# Mutating a nanobody against the DUF3006 domain-containing protein of Oceanobacillus iheyensis

Target sequence: MKGIIDRFEKDFAVILVEEQQKEYVLQKSNLPTGCTINSVVQIDERNGQLHVTLDYQQKKQLQDKATALRKALLNKKNPSKLKRKK

Starting nanobody, numbered sequentially along the chain: QVQLQQSGGGLVQAGGSLRLSCAASGRIFDYVVFGWFRQAPGKEREFVGGISFFRDTTTYADSVRGRFTISRDDAKATVYLQMNSLKPEDTAVYYCATGFSTTGLGRADNYDIWGQGTQVTVSS

The two are predicted to dock like this:
């Protein structure tokens, strides 16, 4: 199931799971490194344990799209502003 | 597979006391909520009480408030139900359950792992 980290309280992370309309609470030590508020995580129950992985790919895709757009806007400004090299 | 091990049930006379235990087997204890439920013959399962380790809150059903107390031993990954002033109406199979959702301690669907059940019989 997919969740979003809503907040941290002491040693706990509060995760919202919209699909189930539930709030889940996990110890921060059970989260993968790099989790922050608004991180998207995948939560899977296997063998009676919760397995949490960070959805890094979606975050990277949004960052890459923003970078490409910024380049496109700069290229529209004219080659003469790109340092007039040749 | 993670399991909850229950103990402490049995036969007791009305007015007596029992303490039920619920221990998580063989795993790091990361669950944040525990609930106690009971089911008498021919009746639906009902909430007895629950505890949240997240904010150290405890909730009881009205029928047991003031008579039952939930406590915990974090070192043993064990939750207890102390039952005092027992009545014949408390006769049931008692179940403990644990999970990660704090959305409602009294909702059985918020619990992912359940104990095997323990019979409590209160004679008049």
């Amino acid at each position: 199931m997919k969740g979003i980290i809503d907040r941290f309280e002491k040693d706990f992370a509060v995760i919202l799971v919209e699909e189930q309309q539930k709030e889940y609470v996990l110890q921060k030590s059970n989260l993968p490194t790099g989790c922050t508020i608004n991180s998207v995580v995948q939560i899977d129950e296997r063998n009676g344990q919760l397995h949490v992985t960070l959805d890094y790919q979606q975050k990277k895709q949004l960052q890459d799209k923003a970078t490409a757009l910024r380049k496109a806007l700069l290229n529209k400004k004219n080659p003469s502003k790109l340092k007039r090299k040749k | 597979q993670v399991q909850l091990q229950q103990s402490g049930g049995g036969l007791v006379q009305a007015g007596g006391s029992l303490r039920l235990s619920c221990a998580a087997s063989g795993r790091i204890f990361d669950y944040v909520v525990f609930g106690w439920f009971r089911q008498a013959p021919g009746k639906e399962r009902e909430f007895v009480g629950g505890i949240s380790f997240f904010r150290d809150t405890t909730t009881y059903a009205d029928s047991v408030r003031g008579r039952f107390t939930i406590s915990r031993d974090d070192a043993k990954a064990t939750v207890y139900l102390q039952m005092n002033s027992l009545k014949p109406e408390d006769t049931a199979v008692y179940y403990c359950a644990t999970g990660f959702s704090t959305t409602g301690l009294g909702r059985a669907d918020n619990y992912d792992i359940w104990g095997q059940g323990t019979q409590v019989t209160v004679s008049s």

All structures and binding outcomes here are computed predictions, and none is measured in an experiment.

## Design 1: T103S

Following T103S, the predicted complex is about as stable as with the starting nanobody, which remains the reference. Serine at this CDR3 position keeps threonine's hydrogen bond to the backbone of target E23, so the methyl group appears dispensable. Binder F100 loses contact with target Y24 at no evident cost.

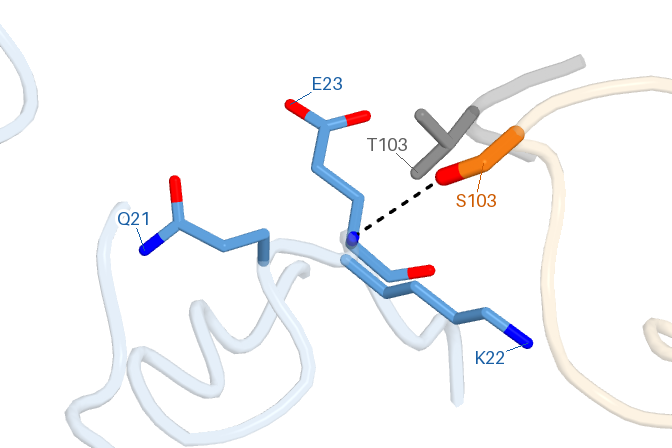
T103S beside target Q21, K22 and E23, with the old side chain gray, the new one orange and target residues blue. Each close-up shows one of several predicted models, with close polar atoms joined by dashes; the discussion ignores those that don't recur across predictions.

## Design 2: D30L

With D30L, the binder is predicted to hold the target about as firmly as the reference does. In CDR1, the aspartate hydrogen bonds to target N30, whereas leucine only grazes target Q27 and N30. That bond seems to contribute little, and the mutation is not kept.

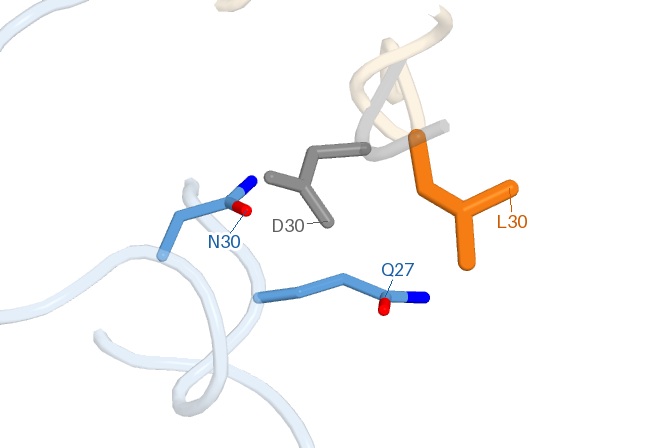
D30L near target Q27 and N30.

## Design 3: F29Y

Incorporating F29Y is expected to leave affinity about the same, so the reference stands. The CDR1 phenylalanine only brushes target Q27, and tyrosine makes no lasting contact. Its added hydroxyl apparently finds no partner on the target.

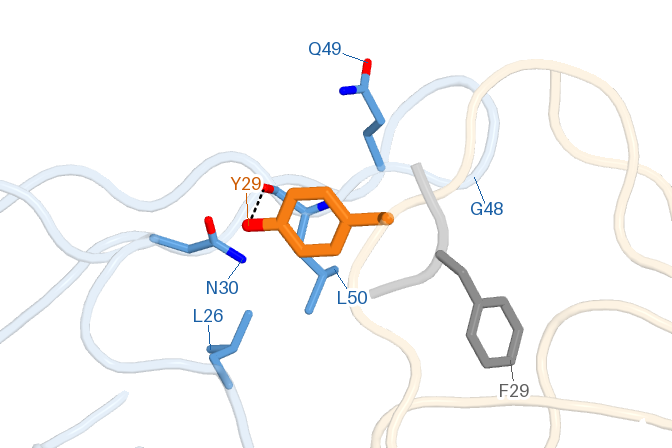
F29Y with target L26, N30, G48, Q49 and L50, the old binder overlaid on the new pose.

## Design 4: Y31F/S101P

With Y31F/S101P, the modelled complex seems more loosely bound, and both mutations are dropped. In the reference, binder Y31 (CDR1) and S101 (CDR3) hydrogen bond to the target backbone at G48 and E23, respectively. Both hydroxyls disappear, and proline also restricts the loop's backbone. The mutant cannot be placed reliably on the target, so contacts cannot show which mutation is responsible.

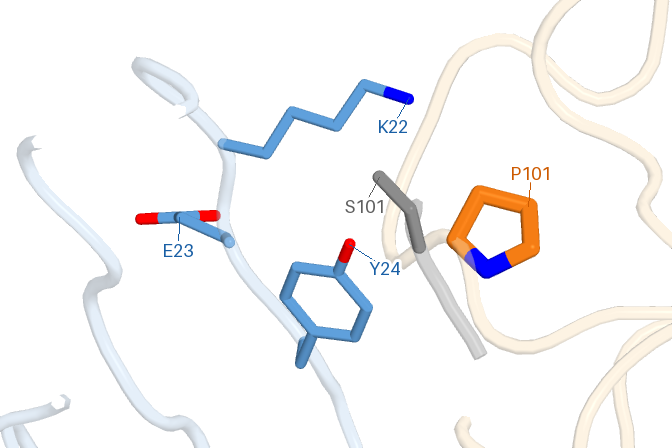
S101P beside target K22, E23 and Y24.

## Design 5: Y31F/F54I

With Y31F/F54I, the predicted association with the target deteriorates, and the reference stays. Binder Y31 again loses its hydroxyl, while a smaller, branched side chain replaces the CDR2 ring that lies against target E9, F12, V14 and V25. The binding pose is again uncertain. Y31F is common to both weakened designs, but is not tested alone.

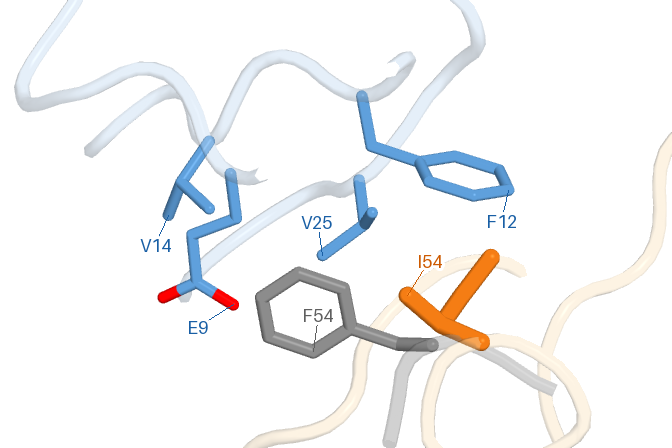
F54I among target E9, F12, V14 and V25.

## Design 6: S101V

Following S101V, the complex is predicted to be more stable, and this design becomes the reference. Serine's hydrogen bond to the backbone of target E23 gives way to valine packing against target K22 and Y24. A lysine's hydrocarbon stem and a tyrosine ring plausibly suit a small nonpolar neighbour.

Elsewhere, binder R27 gains a hydrogen bond to target N30, while binder T102 and T103 lose theirs to target E23. A prediction can therefore improve even as hydrogen bonds are given up.

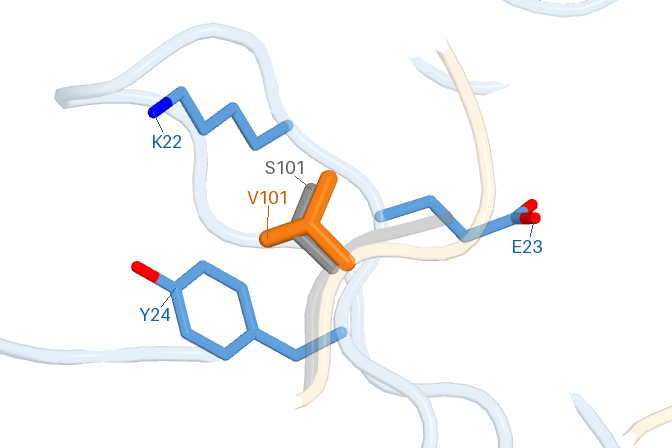
S101V with target K22, E23 and Y24, the old binder overlaid on the new pose.

## Design 7: D30N

With D30N, the binder's modelled hold is about as firm, and the mutation is not kept. Asparagine preserves the hydrogen bond to target N30, suggesting that the charge matters little. The backbone of binder D109 gains a hydrogen bond to target K22, while binder R27 loses its bond to target N30.

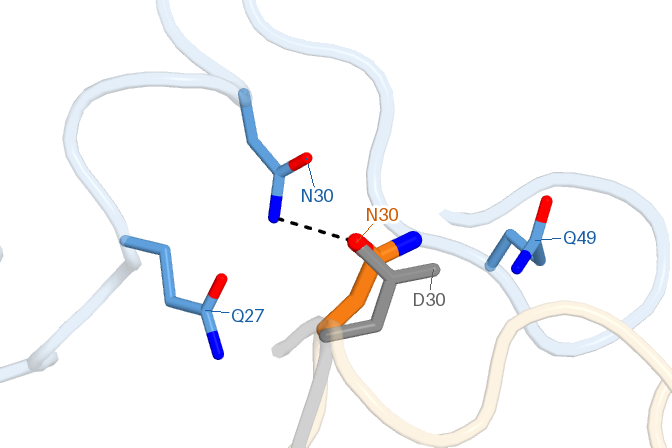
Binder mutation D30N near target Q27, N30 and Q49.

## Design 8: D112S

Incorporating D112S boosts predicted affinity and gives a new reference. The CDR3 aspartate sits close to target E45, putting two negative charges together. Neutral serine hydrogen bonds to that glutamate instead, probably turning a repulsion into an attraction.

Binder Y31 and T103 also gain packing against target G48 and E23, respectively. Contacts from binder R27 to target N30 and from binder F100 to target L26 are lost.

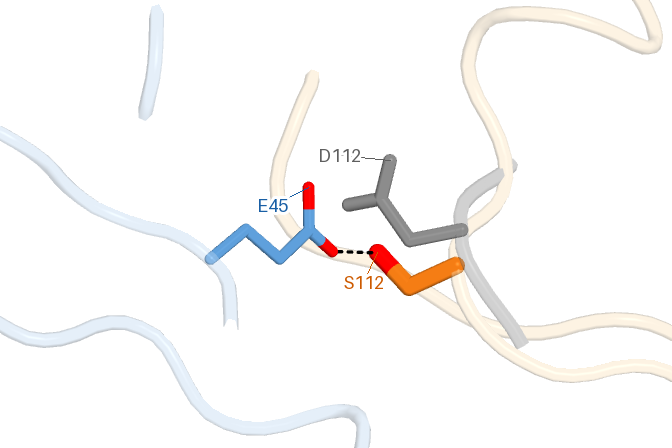
D112S beside target E45.

## Design 9: F100H

With F100H, the modelled complex seems more tightly bound, and the mutation is carried forward. Both CDR3 residues form a backbone-to-backbone hydrogen bond with target V25 and rest against target L50. Histidine adds packing with target Q49 and a hydrogen bond to target E45, so a ring with polar nitrogens appears to suit this partly polar site.

Binder V2 also gains contacts with target N47 and G48, and binder S112 now packs against target E45. In CDR1, F29 and Y31 lose their hydrogen bonds to target Q27 and G48.

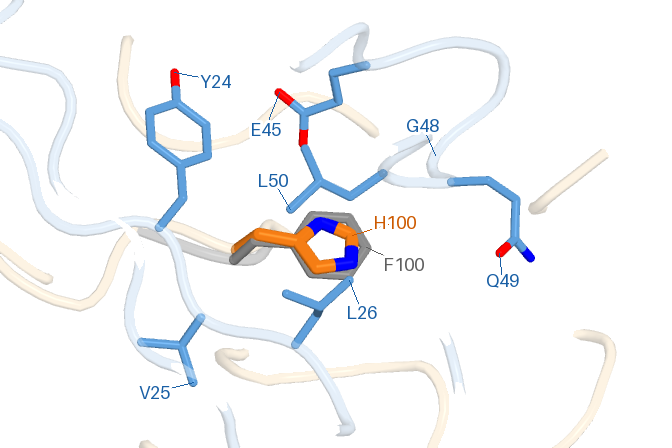
F100H among target Y24, V25, L26, E45, G48, Q49 and L50.

## Design 10: T102V/I113K

With T102V/I113K, the predicted association improves, and both CDR3 mutations enter the reference. Valine resembles threonine in shape, with a methyl replacing the hydroxyl. It keeps the packing against target V25 and the backbone hydrogen bond with target E23, which the previous reference has already regained, and adds packing against that glutamate.

Binder K113 keeps isoleucine's contact with target N47 but not with G48. Binder H100 gains contacts with target L26 and E45, and binder F29 recovers its bond to target Q27, while the binder's N-terminus loses contacts with target N47. Neither mutation can be credited separately.

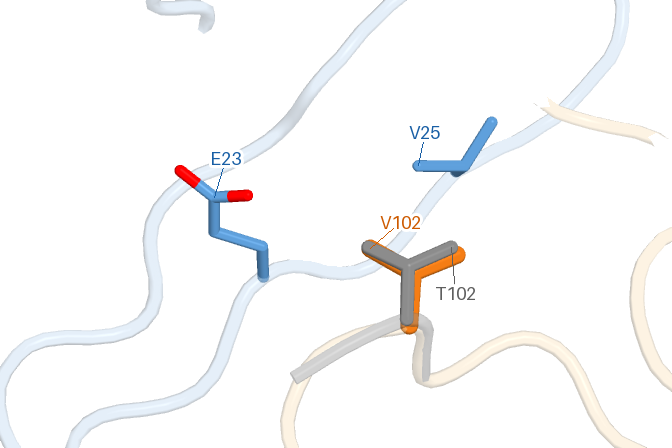
T102V beside target E23 and V25.

## Design 11: F53L/S112K

Following F53L/S112K, the computed complex is less stable, and the pair is discarded. CDR2 position 53 only skims target F12 with either side chain. Binder S112, however, hydrogen bonds to target E45 and to the target backbone at N47 and G48, whereas lysine retains only packing against E45.

Losing that network is the likelier cause, although the mutations are not separated. Notice that placing a lysine beside a glutamate does not guarantee a salt bridge.

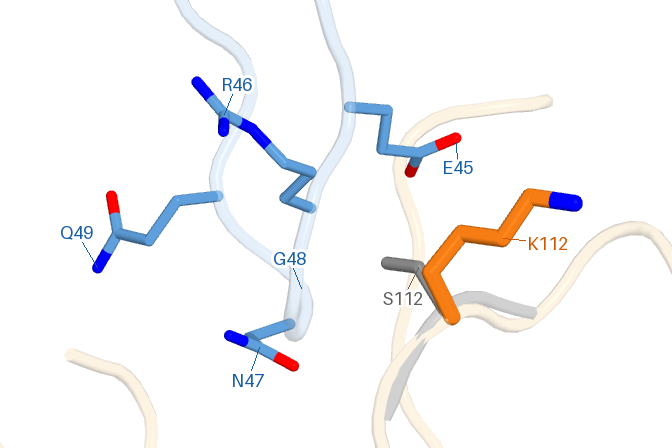
S112K near target E45, R46, N47, G48 and Q49.

## Design 12: V101L/D109E

With V101L/D109E, the binder is predicted to hold the target far less firmly, so the reference stands. Leucine still lies against target K22 and Y24, but binder V102 and T103 lose their hydrogen bonds to the backbone of target E23, and V102 loses its packing there. The larger side chain may push this stretch of CDR3 off the target strand. At binder position 109, a marginal contact with target K22 disappears.

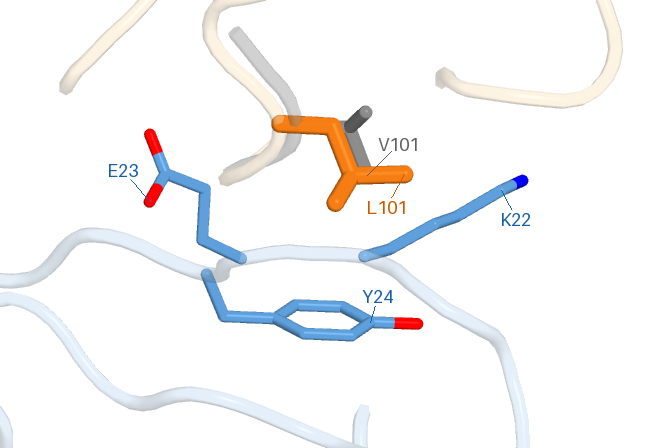
V101L with target K22, E23 and Y24, the old binder overlaid on the new pose.

## Design 13: F29S/V32I

Incorporating F29S/V32I leaves expected affinity about the same, and neither CDR1 mutation is kept. Binder position 29 hydrogen bonds to target Q27 through its backbone, and this bond survives removal of the ring. Binder I32 extends valine's contact with target V25 to F12 and L26. Binder H100 meanwhile loses contact with target L26, which may offset the added packing.

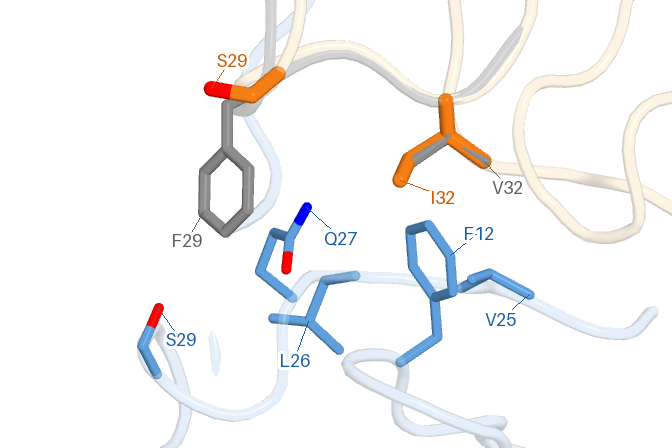
F29S/V32I near target F12, V25, L26, Q27 and S29.

## Design 14: F54N

With F54N, the modelled complex seems more loosely bound, so phenylalanine stays. Asparagine hydrogen bonds to target E9 and still touches target F12 and V25, but no longer reaches V14. The new bond apparently cannot replace a broad ring covering this largely hydrophobic patch.

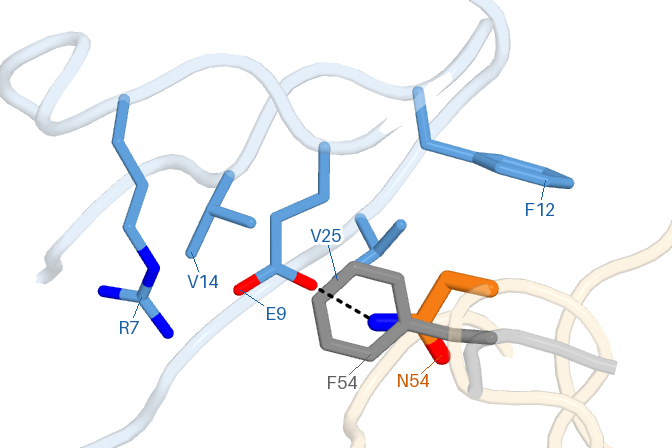
F54N among target R7, E9, F12, V14 and V25.

## Design 15: V101L

With V101L alone, the predicted association deteriorates, and valine is retained. As in design 12, leucine contacts target K22 and Y24 while binder V102 and T103 lose their bonds to target E23. V101L is thus sufficient for this disruption. The larger drop in design 12 suggests that D109E adds a cost there, which its sparse contacts do not explain.

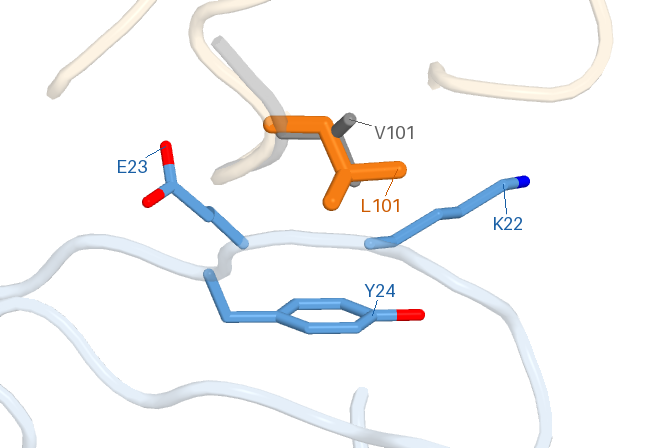
V101L beside target K22, E23 and Y24, with the old binder superimposed on the new pose.

## Design 16: V101Q

Following V101Q, the predicted complex is less stable, and the reference is unchanged. Glutamine packs against target K22 and Y24 and even hydrogen bonds to K22, yet binder V102 and T103 again lose their bonds to target E23. Leucine and glutamine differ in polarity but both reach farther than valine, which points to size and shape as the problem.

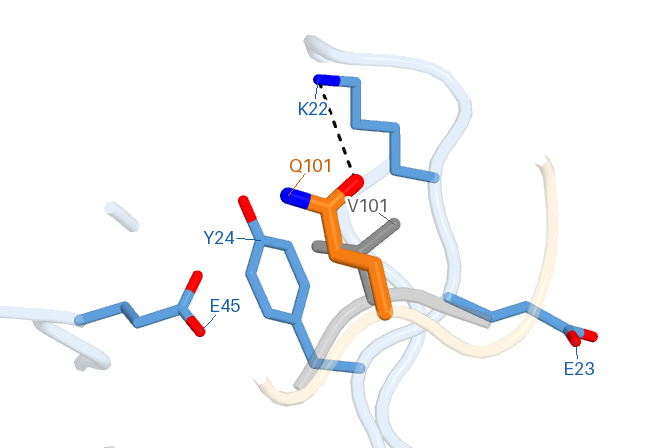
V101Q near target K22, E23, Y24 and E45.

## Design 17: D30Q/K113E

With D30Q/K113E, the binder is expected to hold the target less firmly, and the pair is dropped. Binder position 30 loses a faint contact with target N30, while binder E113 touches target N47 as lysine does. These contacts do not explain the decline. Since position 30 tolerates other mutations, the charge reversal is the likelier cause, perhaps through repulsion from target E45.

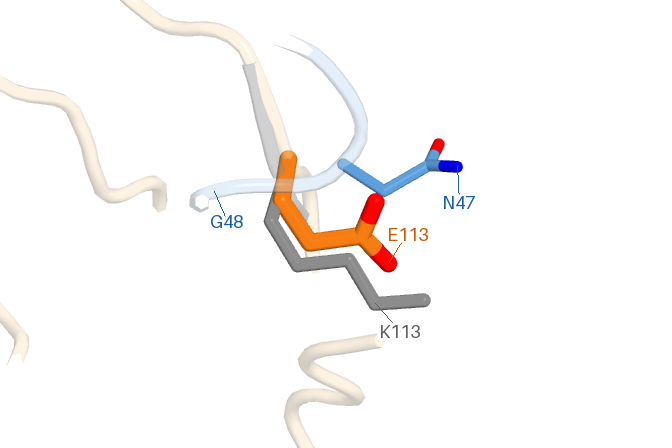
K113E beside target N47 and G48.

## The design with F100H/S101V/T102V/D112S/I113K

Design 10 is the best overall, with predicted binding far better than that of the starting nanobody and a confidently modelled interface. All its mutations lie in CDR3.

Final sequence: QVQLQQSGGGLVQAGGSLRLSCAASGRIFDYVVFGWFRQAPGKEREFVGGISFFRDTTTYADSVRGRFTISRDDAKATVYLQMNSLKPEDTAVYYCATGHVVTGLGRADNYSKWGQGTQVTVSS

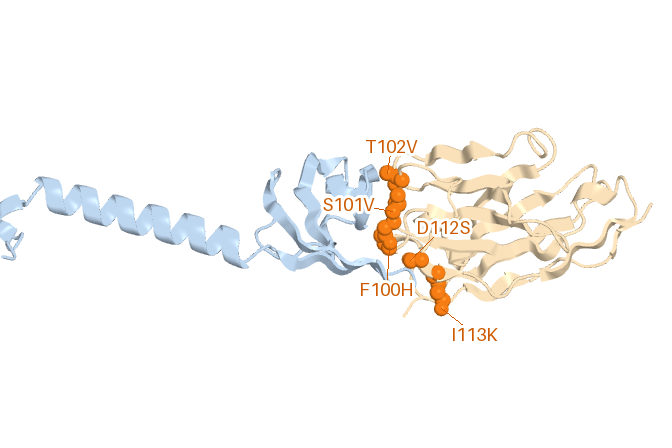
The whole final complex, with the target pale blue, the binder pale orange and side chains that differ from the start as orange spheres.

## What this target wants from a binder

The predictions favor a CDR3 that pairs with the target strand through backbone hydrogen bonds at E23 and V25. Binder position 100 does better with a polar ring that reaches target E45, and position 101 with compact, nonpolar valine against target K22 and Y24. Binder position 112 prefers small, neutral serine beside target E45, and binder V102 and K113 are favored as a pair.

In CDR2, the predictions favor aromatic F54 over target F12, V14 and V25. Binder R55 forms a salt bridge with target E9, although its contribution is untested. Binder positions 29, 30, 32 and 103 tolerate the mutations that designs 1, 2, 3, 7 and 13 place there, without clear gain.

The predictions argue against longer side chains at binder position 101, aspartate at 112 and loss of the ring at 54. Paired mutations also cast doubt on Y31F, S101P, D109E, S112K and K113E.